Biochemist: What is the target?

Structural biologist: The protein component of ribonuclease P, the enzyme that matures the 5′ ends of transfer RNAs, from Chloroflexus aurantiacus. The site is an arginine-rich surface where a strand lies beside a helix, with loops nearby.

Biochemist: The target sequence is: MRRAYRLRRPEQFRRVRQEGRTFTSPWLILTVAPARRRTLRCGFVVSRRVGGAVQRNRARRRVREAVRLLLPRLTAGYDMVFTIRTPEVIDAPFTQLQDDITALLRQACLLPAPTNETVSPVSDTPLPQHERGSQ

The starting nanobody, numbered sequentially along its chain, is: QVQLAETGGGLVQPGGARTLSCAASESIANFDMHGWYRQAPGKPRELVAEIESDGTTNYGDSLKGRFTISRDNAANTVNLQMNNLAPEDTALYYCNALRVGDDYFVLYWGQGTQVTVSS

Backbone model:
């Protein structure tokens, strides 16, 4: 089947739903399951309560694009499903949608914190400087 | 399953040049985008270059036009030409490839190849 590389097969979605951990935001449900290999697979499901086919396709495209922009920053080795359950996704400002998805991915520990400065173990610069090694 | 393999890393002198290659286990034409990323110790992973299926490229801000991404369809590789290398370019370099469907996408990463620029 030409669509063998898509994550929409029921068996693949069923595994994520059965084995995965669930995280919730005002607009989305994220379900995440471990995968082997250095891959990330993201599937998108839209509830009928969002609307008709046109509305559901629009919601899917908006969420998919927001996730796509974050993909290179995500931790690999996971399959995930984003479930869109509210029509508010259709008309929300794109930046708010991005913020919601970012927060959700951080809850799932798939996206690092937004700044490097808080990660450094550096105690504040002490007055005396260490001797500089050559190099 | 799709696998990516980087080659071309190693030790290089400052000012030198090097080409990294990302080989794929299936045709590179099957992907919507390829990218090269790097991670130096203690730093976050950063974009080096990406190339879309239509040939559109994008480069990381700090590279000053020294790096070029290209596809080699005959070799089935996505290559990164690096020129005028400096110690700051020392990092583990990763390639990736993205496949996009109507209701999903898949991102694949390689294992990485080390580039070390030493005096």
């Amino acid at each position: 089947m030409r669509r063998a590389y898509r994550l929409r097969r029921p068996e693949q979605f069923r595994r994520v739903r059965q084995e995965g951990r669930t995280f919730t935001s005002p607009w989305l449900i994220l379900t995440v399951a471990p995968a082997r290999r250095r891959t990330l697979r993201c599937g998108f499901v839209v509830s009928r309560r969002v609307g008709g086919a046109v509305q559901r396709n629009r919601a899917r495209r908006r969420v998919r694009e927001a996730v796509r922009l974050l993909l290179p920053r995500l931790t690999a080795g996971y399959d995930m499903v984003f479930t869109i359950r509210t029509p508010e996704v259709i008309d929300a400002p794109f930046t708010q949608l991005q913020d919601d998805i970012t927060a959700l991915l951080r809850q799932a520990c798939l996206l690092p914190a937004p700044t490097n400065e808080t990660v450094s173990p550096v105690s504040d610069t002490p007055l005396p400087q260490h001797e500089r090694g050559s190099q | 399953q799709v696998q990516l393999a980087e080659t071309g890393g190693g030790l290089v002198q400052p000012g030198g040049a090097r080409t990294l290659s990302c080989a794929a286990s299936e045709s590179i034409a099957n992907f919507d985008m390829h990218g090269w990323y790097r991670q130096a110790p203690g730093k976050p992973r950063e974009l080096v270059a990406e190339i879309e299926s239509d040939g559109t490229t994008n480069y990381g801000d700090s590279l000053k036009g020294r790096f070029t991404i290209s596809r080699d369809n005959a070799a089935n590789t996505v290559n990164l030409q690096m020129n005028n290398l400096a110690p700051e370019d020392t990092a583990l370099y990763y390639c990736n490839a993205l496949r996009v469907g109507d209701d999903y996408f898949v991102l694949y990463w390689g294992q990485g190849t080390q580039v070390t620029v030493s005096s």

How do they meet?

Structural biologist: Every structure and outcome here is computed, with no experiment to confirm it. The binder's CDR3 runs along the target's T39 to F44 strand, pairing backbone to backbone, and also reaches the helix carrying R64, R68 and L71. Each mutation is made on the template, meaning the best design so far.

Biochemist: Is binding lost with V106L, in CDR3?

Structural biologist: Yes, predicted binding declines sharply. Both valine and leucine lie against the target's R41, so the contacts don't explain it. Valine branches at its beta carbon, which favors an extended backbone, and leucine may support the strand pairing less well.

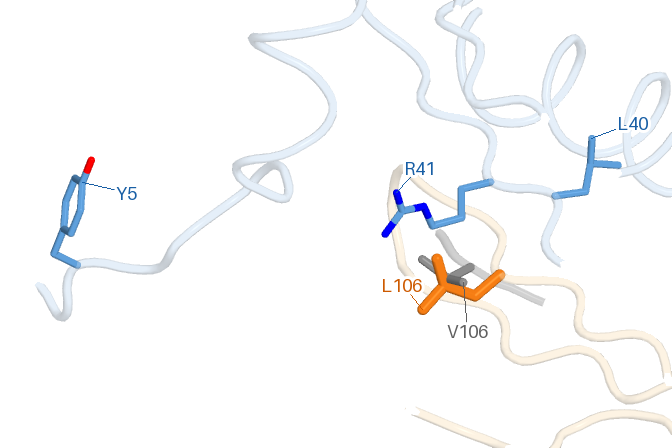
V106L beside target Y5, L40 and R41, with the old side chain gray, the new one orange and target residues blue. Only one of the repeated predictions is pictured each time, with dashes for its possible hydrogen bonds; a bond that most other predictions lack is treated as absent in the text.

Biochemist: Does L107V, next along CDR3, lose or gain affinity?

Structural biologist: It loses a great deal of predicted affinity. The binder's L107 makes a backbone hydrogen bond with target L40 and nestles against L40 and L71. The variant has no reliable placement; valine is probably too short to span those leucines.

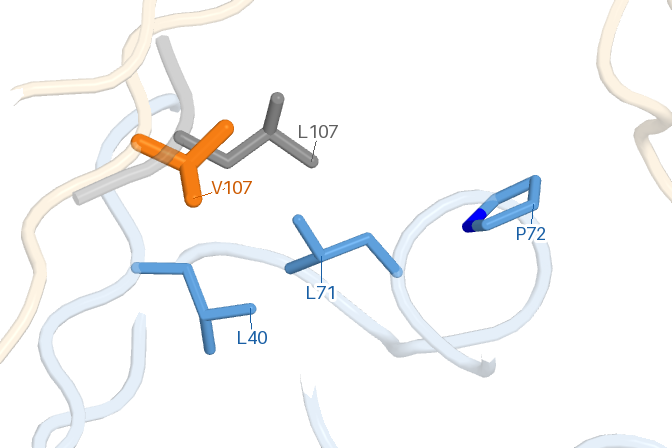
L107V with target L40, L71 and P72.

Biochemist: Where does F105S, also in CDR3, stand against the template?

Structural biologist: Far behind in predicted binding. F105 pairs its backbone with target C42 and sets its ring among C42, F44, R64, V67, R68 and L71. With serine, the docking becomes uncertain. A small polar group presumably leaves that hydrophobic pocket unfilled.

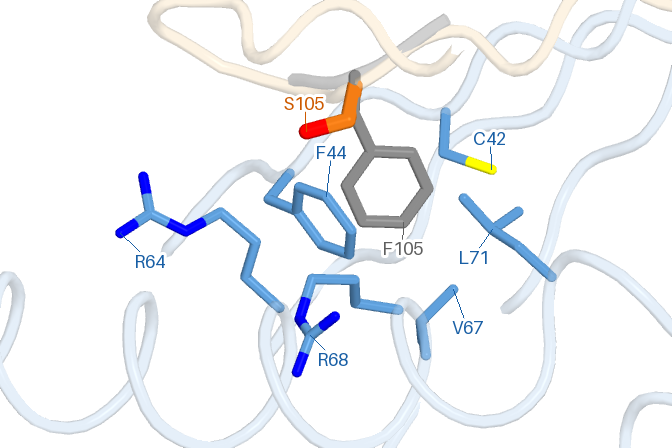
F105S laid onto the earlier design's pose, with target C42, F44, R64, V67, R68 and L71.

Biochemist: Is binding lost with L98F, near the start of CDR3?

Structural biologist: Yes, it is expected to fall steeply. L98 rests against target R68, whose side chain has a greasy stem beneath its charged tip. The variant finds no dependable pose, perhaps because a rigid ring fits poorly there.

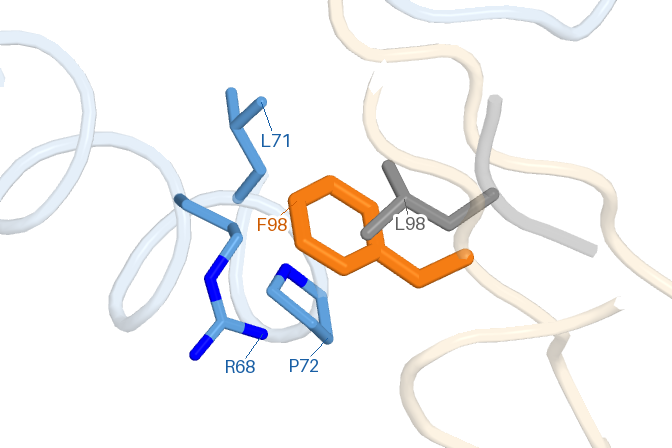
L98F with target R68, L71 and P72.

Biochemist: Does L107F lose or gain affinity?

Structural biologist: It loses heavily in the prediction. Leucine's fit against target L40 and L71 gives way to an uncertain arrangement. Since both a smaller and a larger hydrophobic residue fare badly, shape seems to matter here.

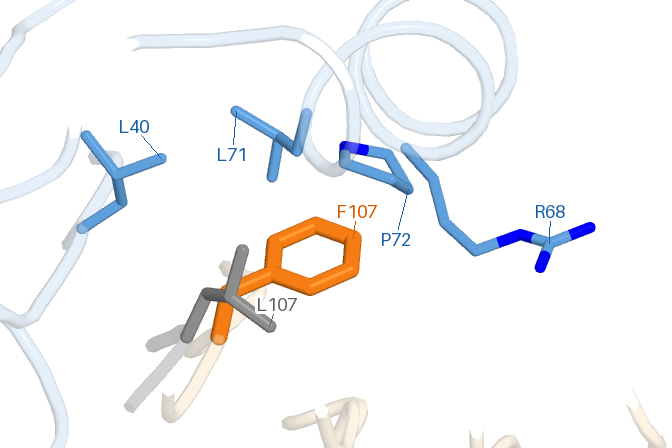
L107F with target L40, R68, L71 and P72.

Biochemist: Where does L98D stand?

Structural biologist: Far behind the template in modelled binding. Aspartate could in principle form a salt bridge with target R68, but no convincing complex emerges. Leucine's nonpolar contact with that arginine may be worth more than an opposite charge.

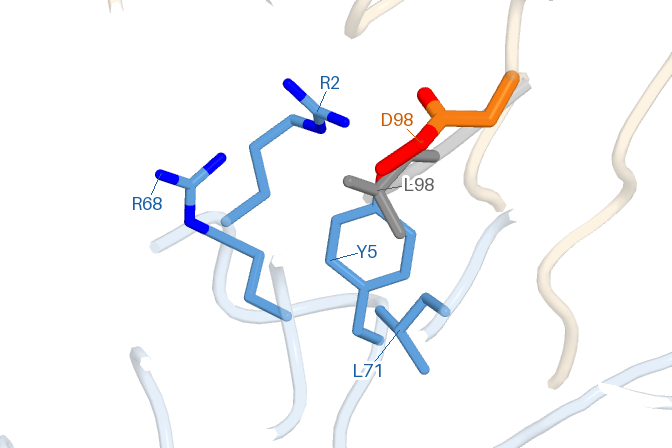
L98D with target R2, Y5, R68 and L71.

Biochemist: Is binding lost with the CDR3 mutation D103N?

Structural biologist: No, predicted binding is preserved. Asparagine keeps aspartate's backbone bond with target F44 and adds a hydrogen bond to R60, while binder Q39 picks up target V119. Those additions bring no clear benefit, so the template keeps D103, though its charge appears dispensable.

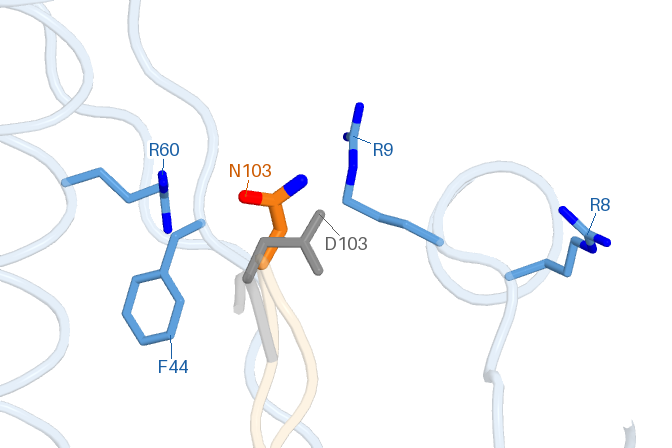
D103N with target R8, R9, F44 and R60.

Biochemist: Does G101E, in the same loop, lose or gain affinity?

Structural biologist: It loses predicted affinity. Glycine's backbone accepts a hydrogen bond from target R64, whereas glutamate only grazes Y5 and R64. Glycine may allow a bend in the loop that a side chain hinders.

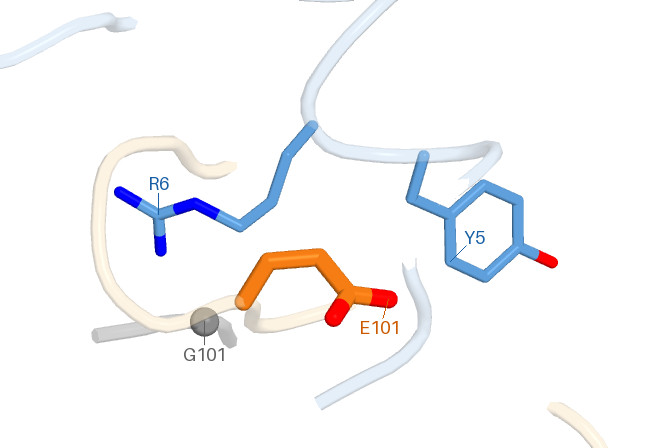
G101E with target Y5 and R6.

Biochemist: Where does Y104R, in the middle of CDR3, stand?

Structural biologist: Behind the template in computed binding. Tyrosine lies against target Y5, R6 and L7. With arginine the binder docks differently, and the new side chain ends up near target R17, positive beside positive. Lost ring packing and repulsion could both contribute.

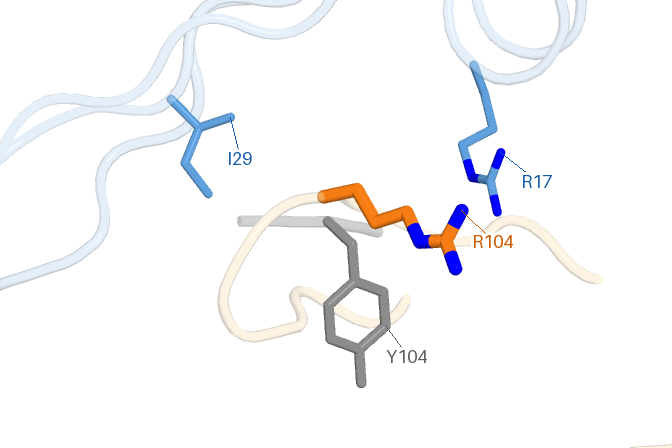
Y104R with the old binder laid onto the new pose, showing target R17 and I29.

Biochemist: Is binding lost with L98N?

Structural biologist: Yes, the predicted decline is large. Leucine's contact with target R68 gives way to an unsettled pose. Asparagine is neutral and close to leucine in outline, so this position probably needs nonpolar character as well as the proper size.

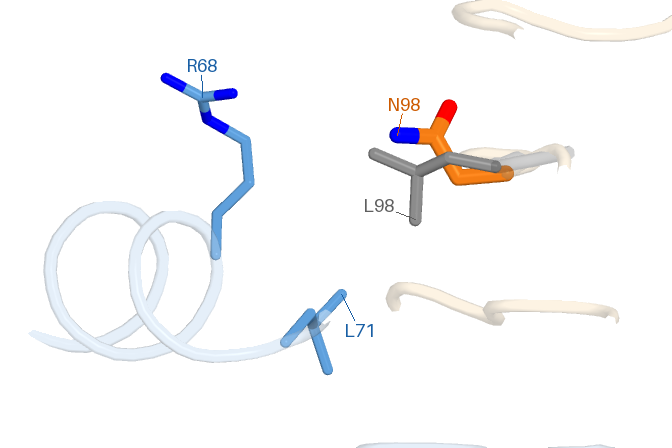
L98N laid onto the earlier design's pose, with target R68 and L71.

Biochemist: Does D103M lose or gain affinity?

Structural biologist: It loses, by the prediction. The backbone bond with target F44 survives, but the binder shifts and its G101 lets go of target R64. As asparagine is tolerated, a short polar side chain may hold this turn better than a long greasy one.

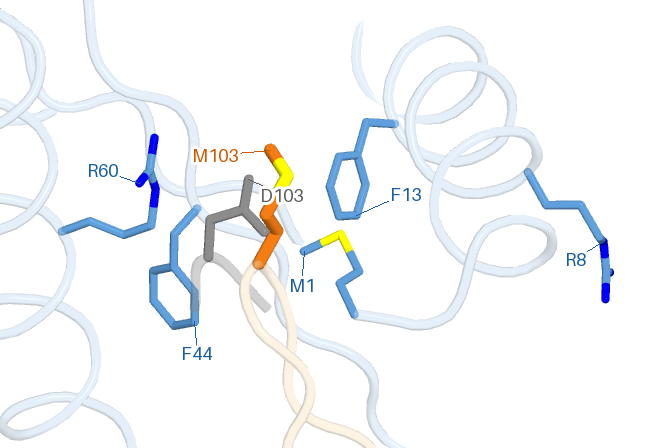
D103M with target M1, R8, F13, F44 and R60.

Biochemist: Where does L107K stand?

Structural biologist: Far behind the template in expected binding, with no trustworthy placement. Lysine would bring a charge to where leucine meets target L40 and L71, on an already positive protein. That likely spoils a close hydrophobic fit.

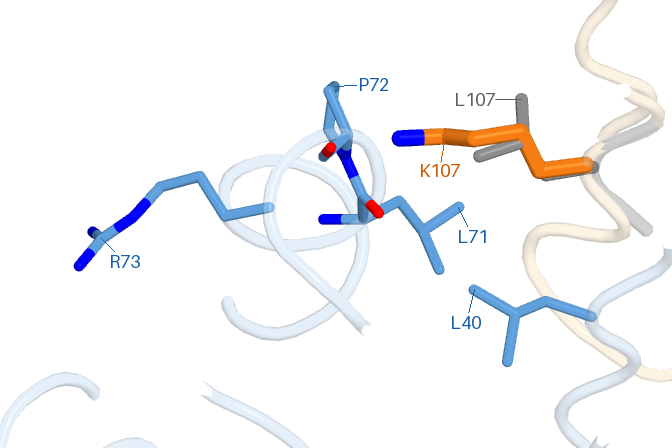
L107K laid onto the earlier design's pose, with target L40, L71, P72 and R73.

Biochemist: Is binding lost with Y104S?

Structural biologist: Yes, modelled binding drops greatly. Serine offers little to replace tyrosine's contact with target Y5, R6 and L7, and the pose becomes doubtful. Together with the arginine variant, this suggests that a broad, uncharged side chain helps here.

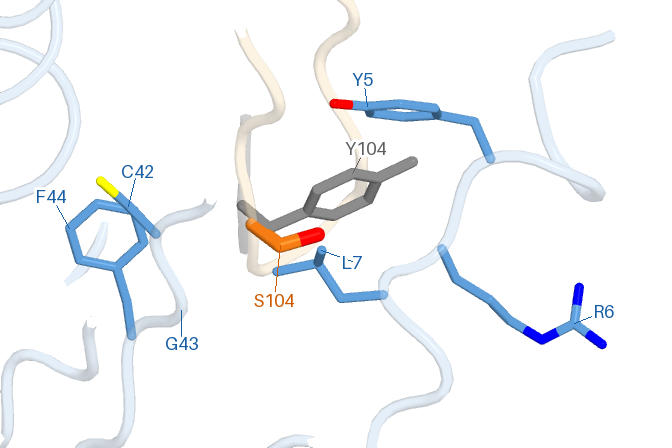
Y104S with target Y5, R6, L7, C42, G43 and F44.

Biochemist: Does D32N, in CDR1, lose or gain affinity?

Structural biologist: It gains predicted affinity and becomes the template. Neither aspartate nor asparagine touches the target consistently, so contacts offer no explanation. An indirect effect on the binder's loops is possible, but that is a guess.

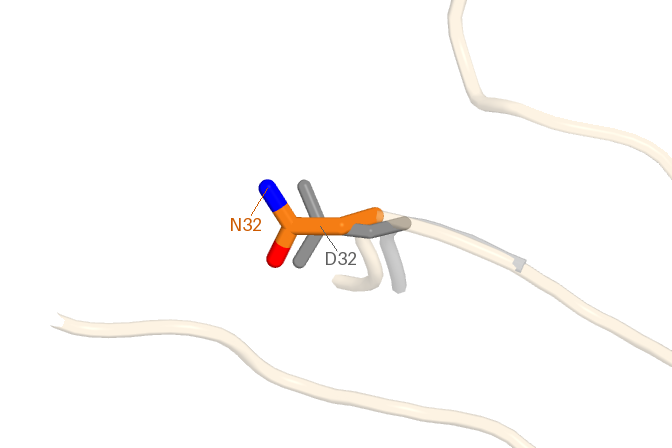
D32N, with no target residue close enough to be drawn.

Biochemist: Where does R99L, in CDR3, stand?

Structural biologist: Level with the template in predicted binding. In the D32N background, R99 has no persistent target contact. Leucine settles against target Y5, and binder Y104 gains contact with target F13, without a clear advantage. The position seems permissive, and R99 stays.

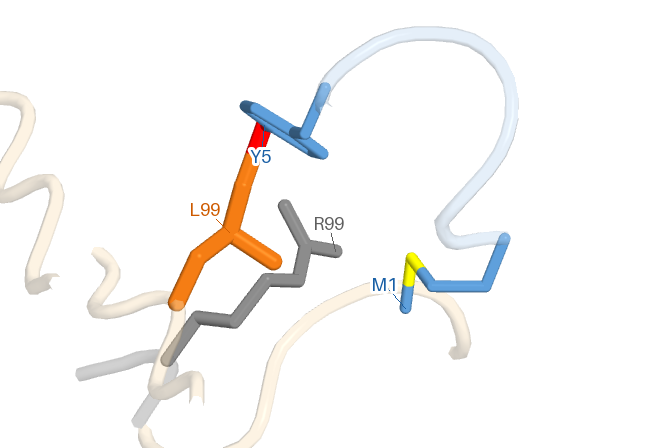
R99L with target M1 and Y5.

Biochemist: Is binding lost with V106I?

Structural biologist: No, it is predicted to hold about steady, and the template keeps valine. Isoleucine lies against target R41 just as valine does. It shares valine's beta branch, which leucine lacks, supporting the idea that this position favors strand-forming residues.

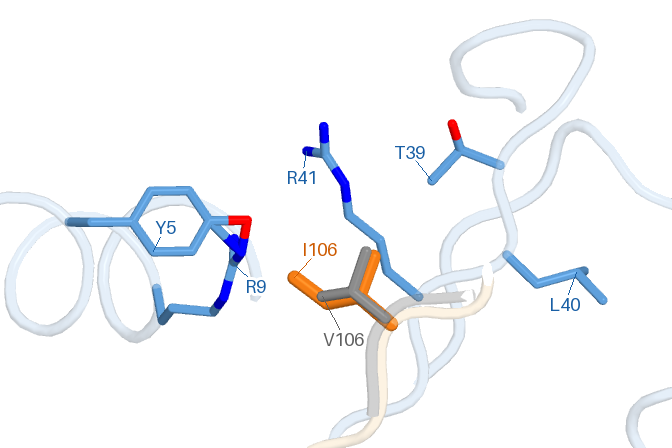
V106I with target Y5, R9, T39, L40 and R41.

Biochemist: Does F105W lose or gain affinity?

Structural biologist: It loses much of its computed affinity. The template's phenylalanine sits among target C42, F44, R64, R68 and L71, while the tryptophan variant cannot be placed with confidence. The double ring is probably too large for the space between strand and helix.

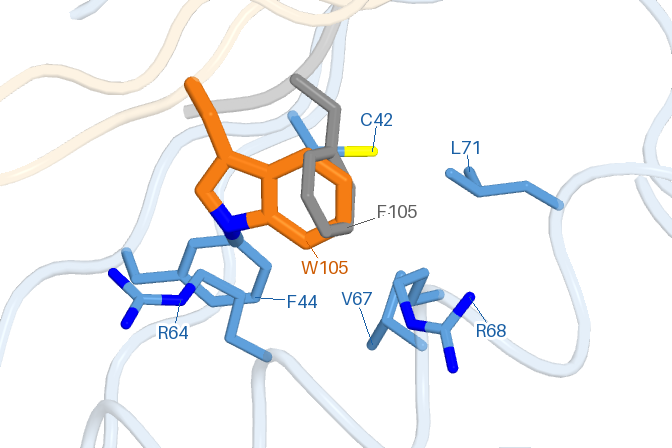
F105W with target C42, F44, R64, V67, R68 and L71.

Biochemist: Where does F105L stand?

Structural biologist: Far ahead in predicted binding, and it becomes the template. Leucine keeps the backbone bond with target C42 and the packing with F44, R64, R68 and L71, trading side-chain contact with C42 for V67. Elsewhere, binder V100 meets target R64 and binder D103 meets target R8, while binder R45 leaves target P121. A compact hydrophobic side chain may let the whole loop seat better, where serine is too small and polar and the rings are bulkier than ideal.

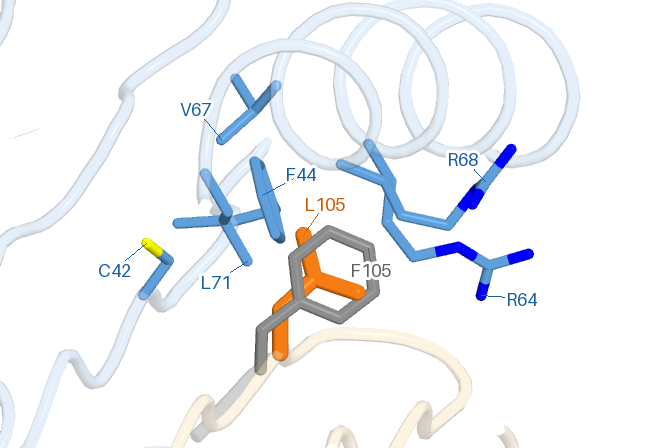
F105L with target C42, F44, R64, V67, R68 and L71.

Biochemist: Which design is best overall?

Structural biologist: D32N+F105L, which has a confidently modelled interface and is predicted to bind far better than the starting nanobody.

Its sequence is: QVQLAETGGGLVQPGGARTLSCAASESIANFNMHGWYRQAPGKPRELVAEIESDGTTNYGDSLKGRFTISRDNAANTVNLQMNNLAPEDTALYYCNALRVGDDYLVLYWGQGTQVTVSS

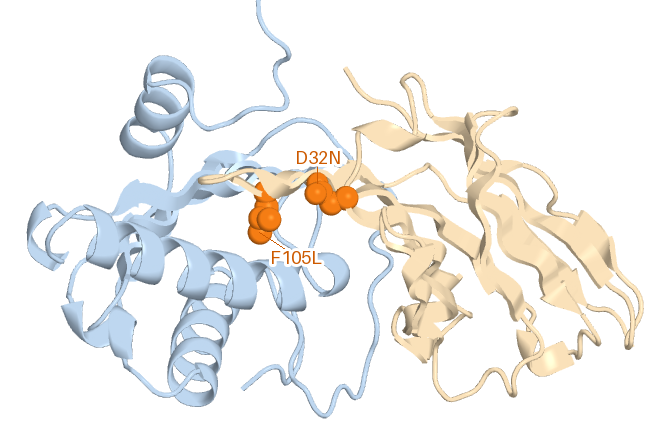
The whole final complex, with the target pale blue, the binder pale orange and the side chains changed by D32N+F105L as orange spheres.

Biochemist: What does this target want from a binder?

Structural biologist: The predictions favor an extended CDR3 that pairs with the target's backbone: binder 103 with F44, 105 with C42, 107 with L40, and framework W109 with R38. Hydrophobic side chains of closely matched shape carry the packing. Leucine is preferred at binder 105, between the target's strand and helix, at 107, against L40 and L71, and at 98, against R68.

They also favor valine or isoleucine at binder 106, aspartate or asparagine at 103, and glycine at 101, whose backbone bonds to target R64. Tyrosine at 104 beats both replacements, although it shows no steady contact in the final model. Position 99 accepts arginine or leucine, and asparagine at 32 helps for reasons that remain unclear.

The predictions argue against aromatic rings or polar groups at 98, 105 and 107, valine at 107, leucine at 106 and methionine at 103. Adding acidic residues simply because the target is rich in arginine is also disfavored at 98 and 101. Backbone pairing and snug nonpolar packing appear to count for more than opposite charges.